# Mutations in a minibinder against an AbrB/MazE/SpoVT family protein

The target is an AbrB/MazE/SpoVT family DNA-binding domain-containing protein from Planctomycetales.

Target sequence: MKFVEMTGRSLFTIVSDDEISSADLAAAGVTDETVVRVNQHGDIEIRRPQGWDVIGGLLGNYEERIRRETGNHWA

Starting binder: GLPPITILIDKPEFVKIPIPVSGKAIARVTRKDDSAQAKVVVLYADPSKDAELAELKPNDDIVEAEFNVEPGDLVVVTAKGKVEVEIIPLN

This is the structural model for those sequences.
């Protein structure tokens, strides 16, 4: 499975409150400096000591939003 | 076995559903208002097998998919608007 990594700062710009609130992301441990990743299904994962933990998801045309914000895409 | 797992979502929400059974199941998503959108993904022990099971798009009223599970597999739901999600074991 392929992933796009980004910072929490980028993630906060990509998500809308219609999908997942920034408060919920912050409660899961996301700060501006946190490295997260998004898979091809739009799931948002954070790295924990035990491995990657899914903490949210994106809907709609999130691929375009991610590419615009990060310059990356799933290859 | 365990009865169907039914979840009503009426706000933007991400839900993790740990699966306690093995075998086949149906994931069903039903629109409950005009604004509803949802996506259901199954996460397996081997992440290369993860799959999007169903997506309720703006023009869909109901979507279903069959999938296989083992105890410990995780179904995740991303939703907005009002939707009902059911995980229905096929015994």
């Amino acid at each position: 499975m392929k992933f796009v990594e980004m910072t929490g700062r980028s993630l906060f710009t990509i998500v809308s409150d219609d999908e997942i609130s920034s408060a919920d992301l912050a409660a899961a441990g996301v700060t501006d400096e946190t490295v997260v990743r998004v898979n091809q299904h739009g799931d948002i994962e954070i790295r924990r000591p035990q491995g990657w933990d899914v903490i949210g998801g994106l809907l709609g045309n999130y691929e375009e939003r991610i590419r615009r914000e990060t310059g990356n895409h799933w290859a | 076995g365990l009865p169907p797992i039914t979840i009503l979502i009426d706000k933007p929400e991400f839900v993790k559903i740990p699966i306690p059974v093995s075998g086949k199941a149906i994931a069903r998503v039903t629109r409950k208002d005009d604004s509803a959108q949802a996506k259901v993904v199954v996460l397996y022990a081997d992440p290369s097998k993860d799959a999007e099971l169903a997506e309720l798009k703006p023009n869909d009223d109901i979507v279903e998919a069959e999938f296989n599970v083992e105890p410990g597999d995780l179904v995740v739901v991303t939703a907005k608007g009002k939707v009902e999600v059911e995980i229905i074991p096929l015994n």

All structures and outcomes here are computed, and none comes from an experiment.

## Q37->R and K80->M

Together, the binder mutations Q37->R and K80->M are predicted to leave binding about the same, so the starting design remains the incumbent. Position 37 only grazes target L59 either way. Methionine at 80 gives up the salt bridge to target D18 but rests against both D18 and L59, so nonpolar contact may offset the lost charge pair.

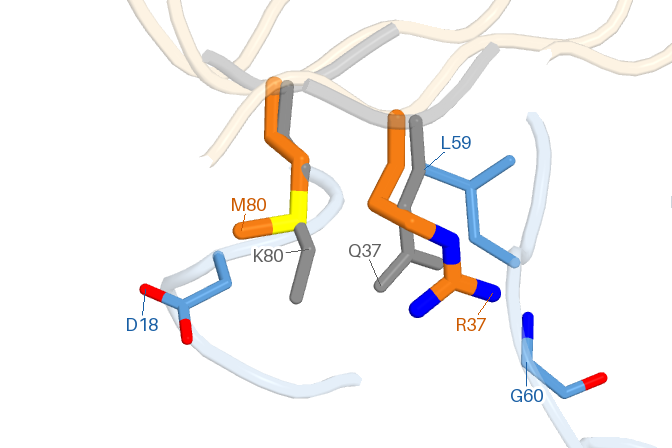
Q37->R and K80->M near target D18, L59 and G60, with old side chains gray, new ones orange and target residues blue. These views use one predicted model apiece and draw its polar contacts as dashes; the text goes by what most predictions agree on, which may be fewer bonds.

## V76->T and I88->L

The candidate with V76->T and I88->L is predicted to improve binding and becomes the incumbent. On strand 7, valine merely brushes target D43 and V54, whereas the similarly sized threonine offers a hydroxyl that hydrogen-bonds to D43. Position 88 makes no lasting contact, so T76 is the likelier cause, although neither mutation is tested alone.

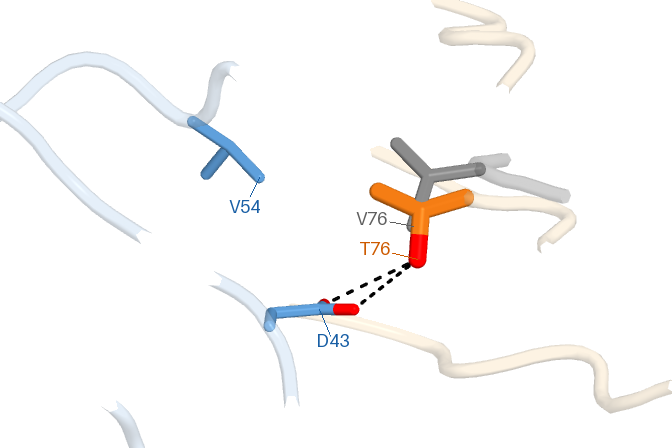
V76->T beside target D43 and V54.

## P12->N, F14->L and K80->E

Combining P12->N, F14->L and K80->E is predicted to weaken binding severely. The candidate cannot be placed reliably on the target, leaving only the old contacts as clues. Leucine removes the ring that lies across target V54 to G57, and glutamate puts a negative charge where lysine pairs with target D18. Either could hurt, as could replacing the proline beside target D18 and E19.

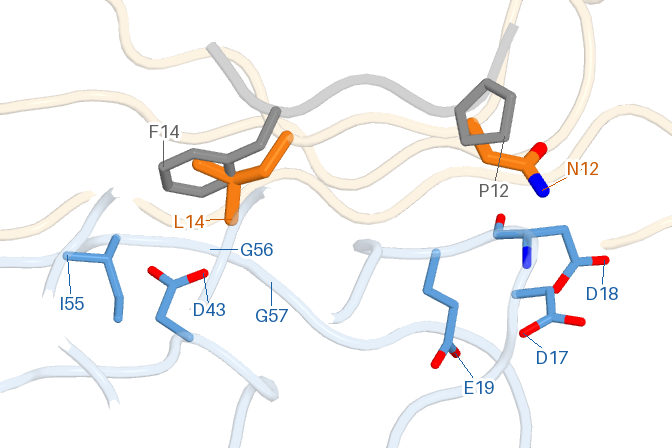
P12->N and F14->L laid onto the incumbent's pose, with target D17 to E19, D43 and I55 to G57.

## V41->L

V41->L makes no appreciable difference to predicted binding and is not kept. Both side chains reach from strand 4 to target H41 and D43, so the extra carbon finds no new partner.

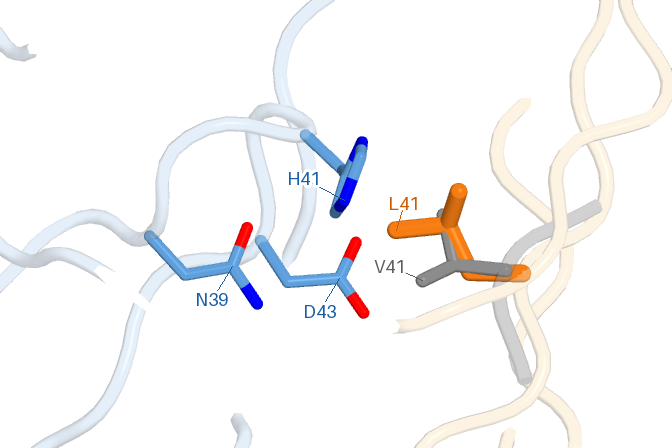
V41->L with target N39, H41 and D43.

## P12->F

P12->F is predicted to strengthen binding and is carried forward. Proline on strand 2 sits against target D18 and E19, while phenylalanine reaches E19, I20 and L59. The larger ring probably benefits from the hydrophobic side chains next to the target's acidic pair. Binder K80 also gains a salt bridge to target E19.

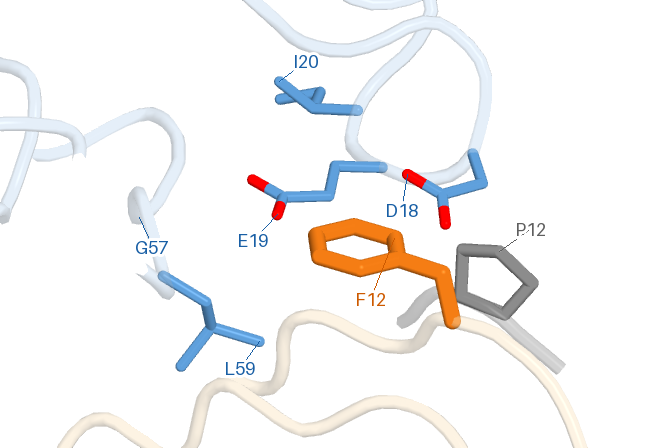
P12->F among target D18, E19, I20, G57 and L59.

## D61->K

With D61->K, predicted binding is essentially unchanged, and the incumbent stays. This loop position has no stable contact with the target under either charge, which may be why the reversal is tolerated.

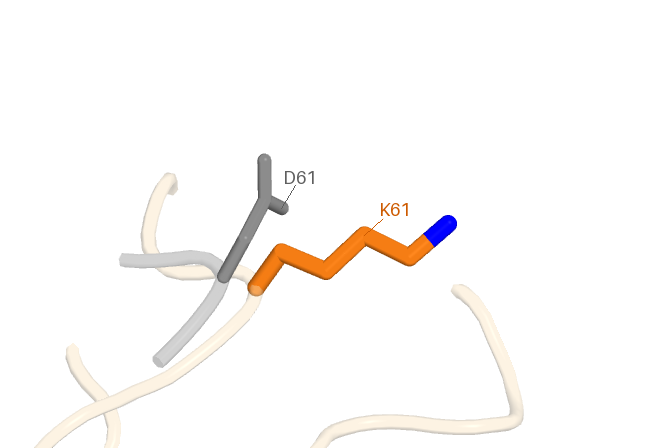
D61->K, with no target residue near enough to draw.

## F12->P and Y44->R

The pair F12->P and Y44->R is predicted to impair binding. Proline falls back to target D18, giving up the ring's contacts with E19, I20 and L59. Binder loop position 44 stays off the interface, so undoing the earlier gain at 12 is the simplest explanation.

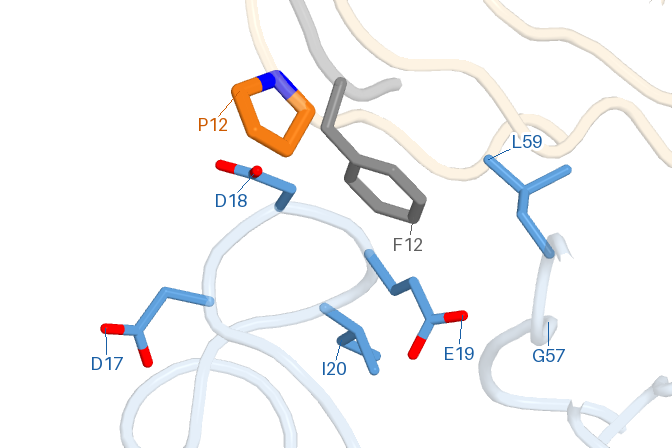
F12->P with target D17 to I20, G57 and L59.

## L8->K, G23->A and V41->L

Made together, L8->K, G23->A and V41->L are predicted to improve binding, and all three enter the incumbent. L41 touches target H41 and D43, where valine in this background meets only H41. Binder positions 8 and 23, on strands 1 and 3, do not engage the target. Since V41->L alone is neutral in an earlier background, the contacts do not clearly explain the gain.

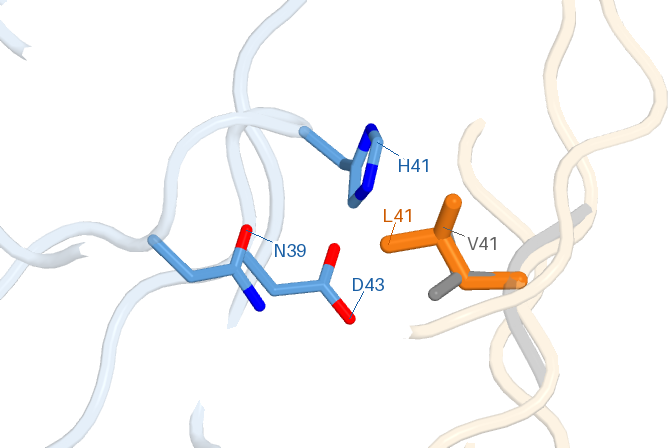
V41->L next to target N39, H41 and D43.

## F12->D

On its own, F12->D is predicted to weaken binding sharply. The ring's packing against target E19 and I20 disappears, and a carboxylate lands close to target D18. Charge repulsion probably compounds the loss of hydrophobic surface. Binder Q37 also loses a hydrogen bond to the backbone of target G60.

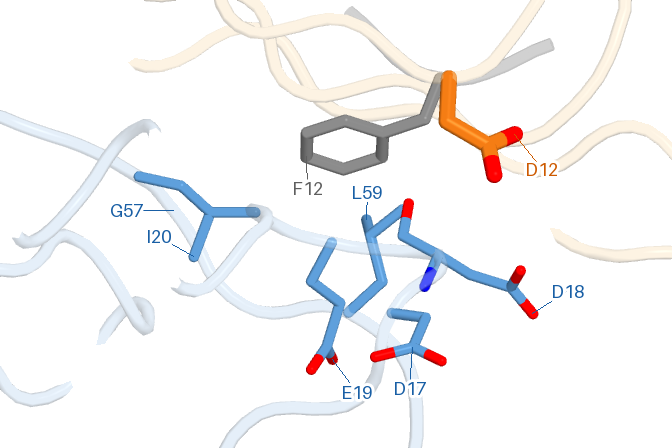
F12->D near target D17 to I20, G57 and L59.

## F12->I and A79->N

A candidate carrying F12->I and A79->N is predicted to impair binding. Isoleucine contacts target D18 instead of E19 and I20, and binder K80 loses its salt bridge to target E19. N79, on strand 7, only skims target E19 and L59. Hydrophobicity alone may not suffice at 12, though the asparagine could share the blame.

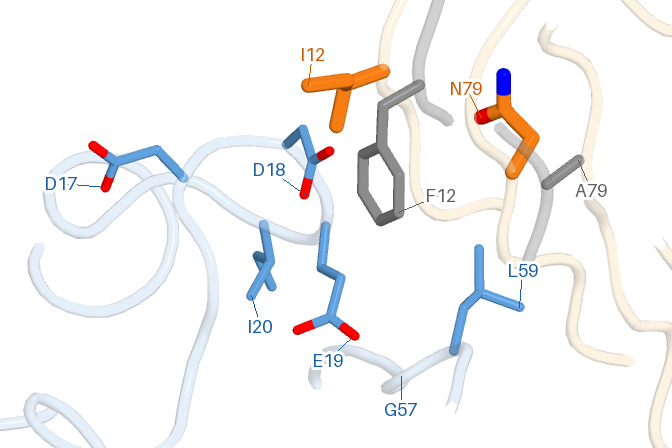
F12->I and A79->N with target D17 to I20, G57 and L59.

## D50->P and T78->V

D50->P with T78->V is predicted to weaken binding. Valine keeps threonine's contacts with target G57 and L59 but lacks its hydroxyl. In the binder loop, position 50 loses its faint touch on target M1, and neighboring A51 stops resting on that residue. Proline may reshape the loop, but its effect cannot be separated from the valine's.

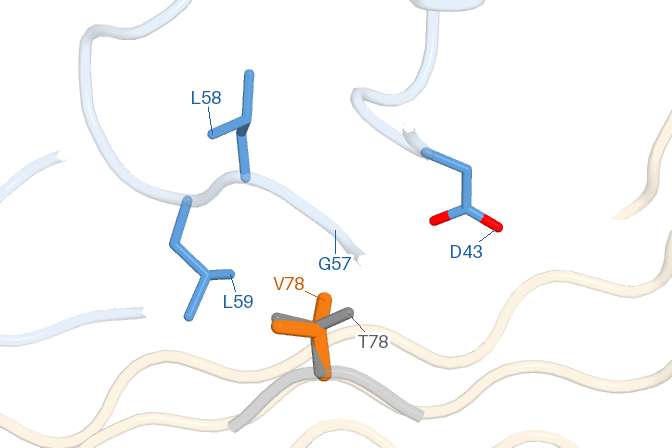
T78->V beside target D43, G57, L58 and L59.

## Q37->F

The single mutation Q37->F is predicted to impair binding. In the incumbent, this strand 4 glutamine hydrogen-bonds to the backbone of target G60. A phenyl ring cannot do that and makes only glancing contact with target L59, so a polar interaction seems to be traded for very little. The salt bridge from binder K80 to target E19 goes too.

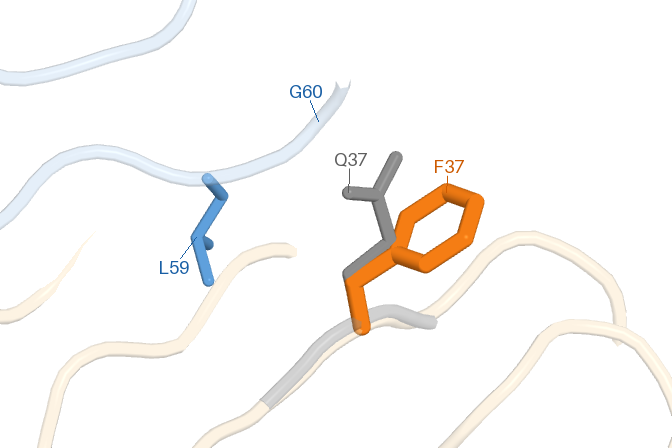
Q37->F with target L59 and G60.

## L43->V and A51->K

Pairing L43->V with A51->K is predicted to weaken binding greatly. K51 keeps contact with target M1, adds H41 and forms a salt bridge with D43, while position 43 remains marginal. Elsewhere, binder K16 and L74 both lose their packing against target V54. That loss may outweigh the new charge pair, although the contacts hardly account for so large a drop.

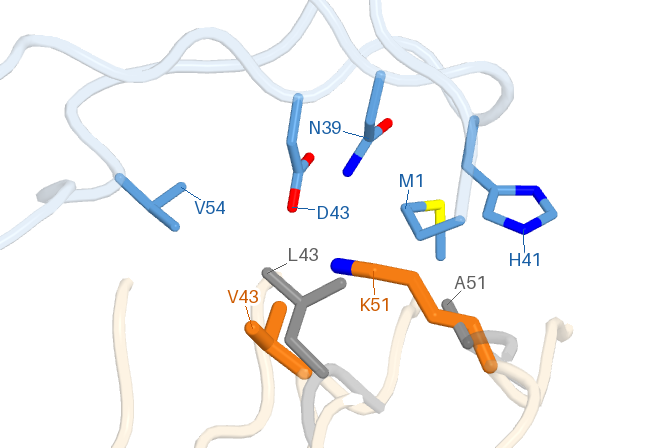
L43->V and A51->K among target M1, N39, H41, D43 and V54.

## F12->H and L43->H

Introducing F12->H and L43->H is predicted to impair binding severely. Binder H12 hydrogen-bonds to the backbone of target E19 and I20, and binder H43 to target D43. However, position 12 no longer packs against target I20, and binder Q37 loses its bond to target G60. Polar groups must shed water to enter an interface, and these new bonds may not repay that cost.

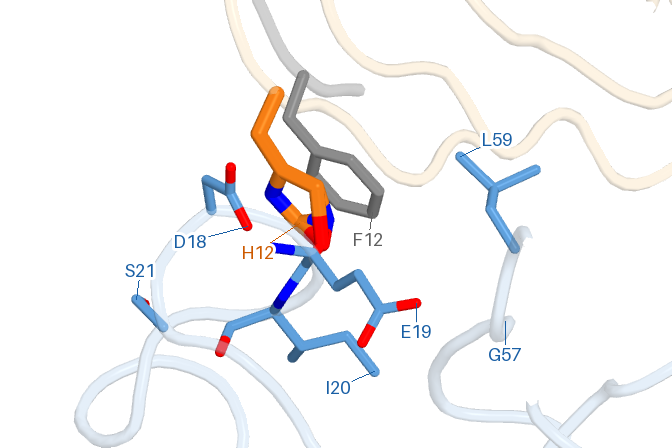
F12->H near target D18 to S21, G57 and L59.

## F14->Y and L74->T

F14->Y plus L74->T is predicted to weaken binding. Tyrosine still covers target I55, G56 and G57 but leaves V54, which the shorter threonine at 74 scarcely reaches. Both mutations thus withdraw nonpolar contact from the same valine, and a new contact from binder T76 apparently fails to compensate.

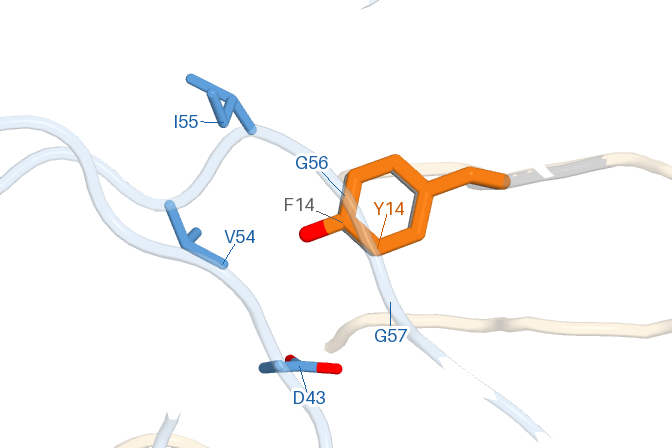
F14->Y with target D43 and V54 to G57.

## L41->I, L43->I and A51->V

The combination of L41->I, L43->I and A51->V is predicted to impair binding. I41 keeps target H41 but loses D43, I43 stays peripheral, and V51 adds target H41 to its contact with M1. All three new side chains branch close to the backbone and may fit less easily, but these modest shifts single out no cause.

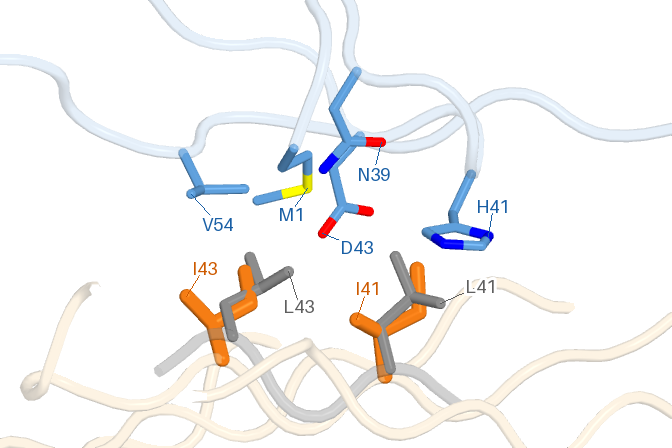
L41->I and L43->I beside target M1, N39, H41, D43 and V54.

## F12->Q, T78->D and A79->F

Together, F12->Q, T78->D and A79->F are predicted to weaken binding drastically. No dependable bound arrangement emerges, so the new contacts are unknown. Plausible costs are the removal of the ring from target E19 and I20 and the arrival of a charge where T78 meets the nonpolar target G57 and L59. Added bulk at 79 may also matter.

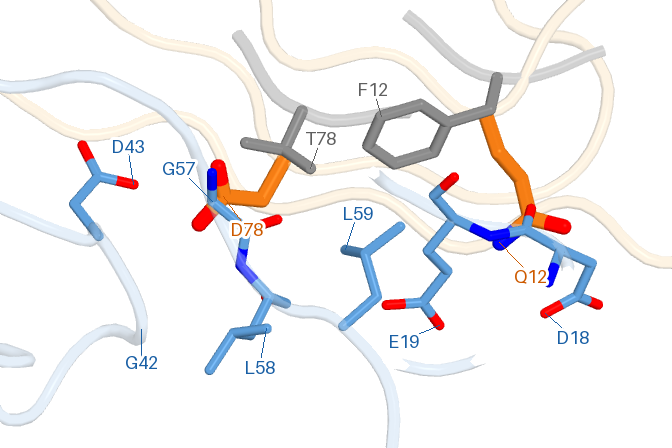
F12->Q and T78->D laid onto the incumbent's pose, with target D18, E19, G42, D43 and G57 to L59.

## K8->R, F12->P and L53->V

The set K8->R, F12->P and L53->V is predicted to impair binding. Proline again contacts target D18 in place of E19 and I20. Binder position 8 remains out of contact, and V53, on strand 5, settles against target H41, which leucine only grazes. Given the earlier results at 12, the missing ring is the likeliest cause.

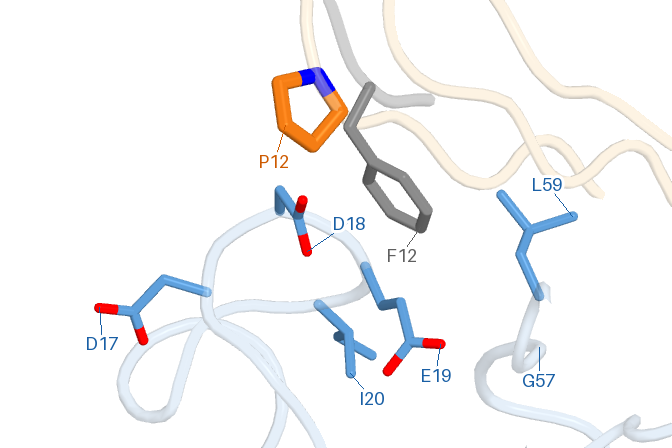
F12->P alongside target D17 to I20, G57 and L59.

## The final design

The best design overall carries L8->K, P12->F, G23->A, V41->L, V76->T and I88->L, which together are predicted to strengthen binding greatly over the start.

Final binder: GLPPITIKIDKFEFVKIPIPVSAKAIARVTRKDDSAQAKVLVLYADPSKDAELAELKPNDDIVEAEFNVEPGDLVTVTAKGKVEVEILPLN

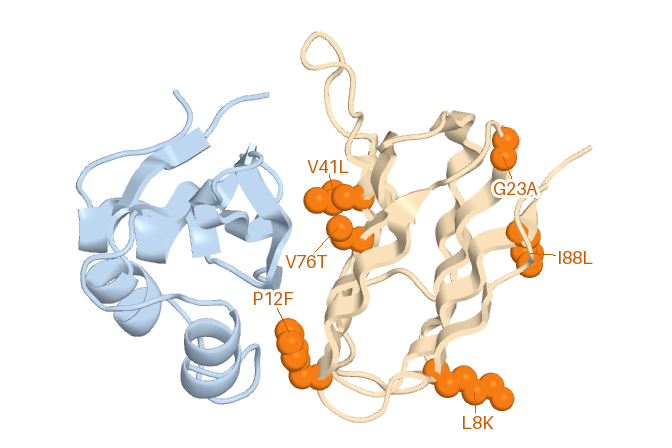
The final complex, with the target pale blue, the binder pale orange and side chains that differ from the start as orange spheres.

## What this target wants

The predictions favor phenylalanine at binder positions 12 and 14. F12, against target E19 and I20, has the clearest support: it helps alone, and every candidate replacing it fares worse. F14 lies over target V54 to G57, where glycines leave room for a flat ring, though it is only changed alongside other positions.

Around the rings, the favored design keeps K16 and L74 against target V54, an uncharged T78 on target G57 and L59, L41 by target H41 and D43, and a small A51 at target M1.

Its polar residues have specific partners. K80 pairs with target D18 and E19, K16 with target D53, and T76 hydrogen-bonds to target D43. The target's backbone bonds to binder K16 at V54, to binder K39 at H41 and L58, and to binder Q37 at G60.

The predictions argue directly against aspartate at 12 and phenylalanine at 37. Less certainly, because the mutations come in groups, they disfavor acids at 78 or 80 and the uncovering of target V54. New hydrogen bonds or salt bridges do not rescue predicted binding in the candidates that give up packing on target I20 or V54.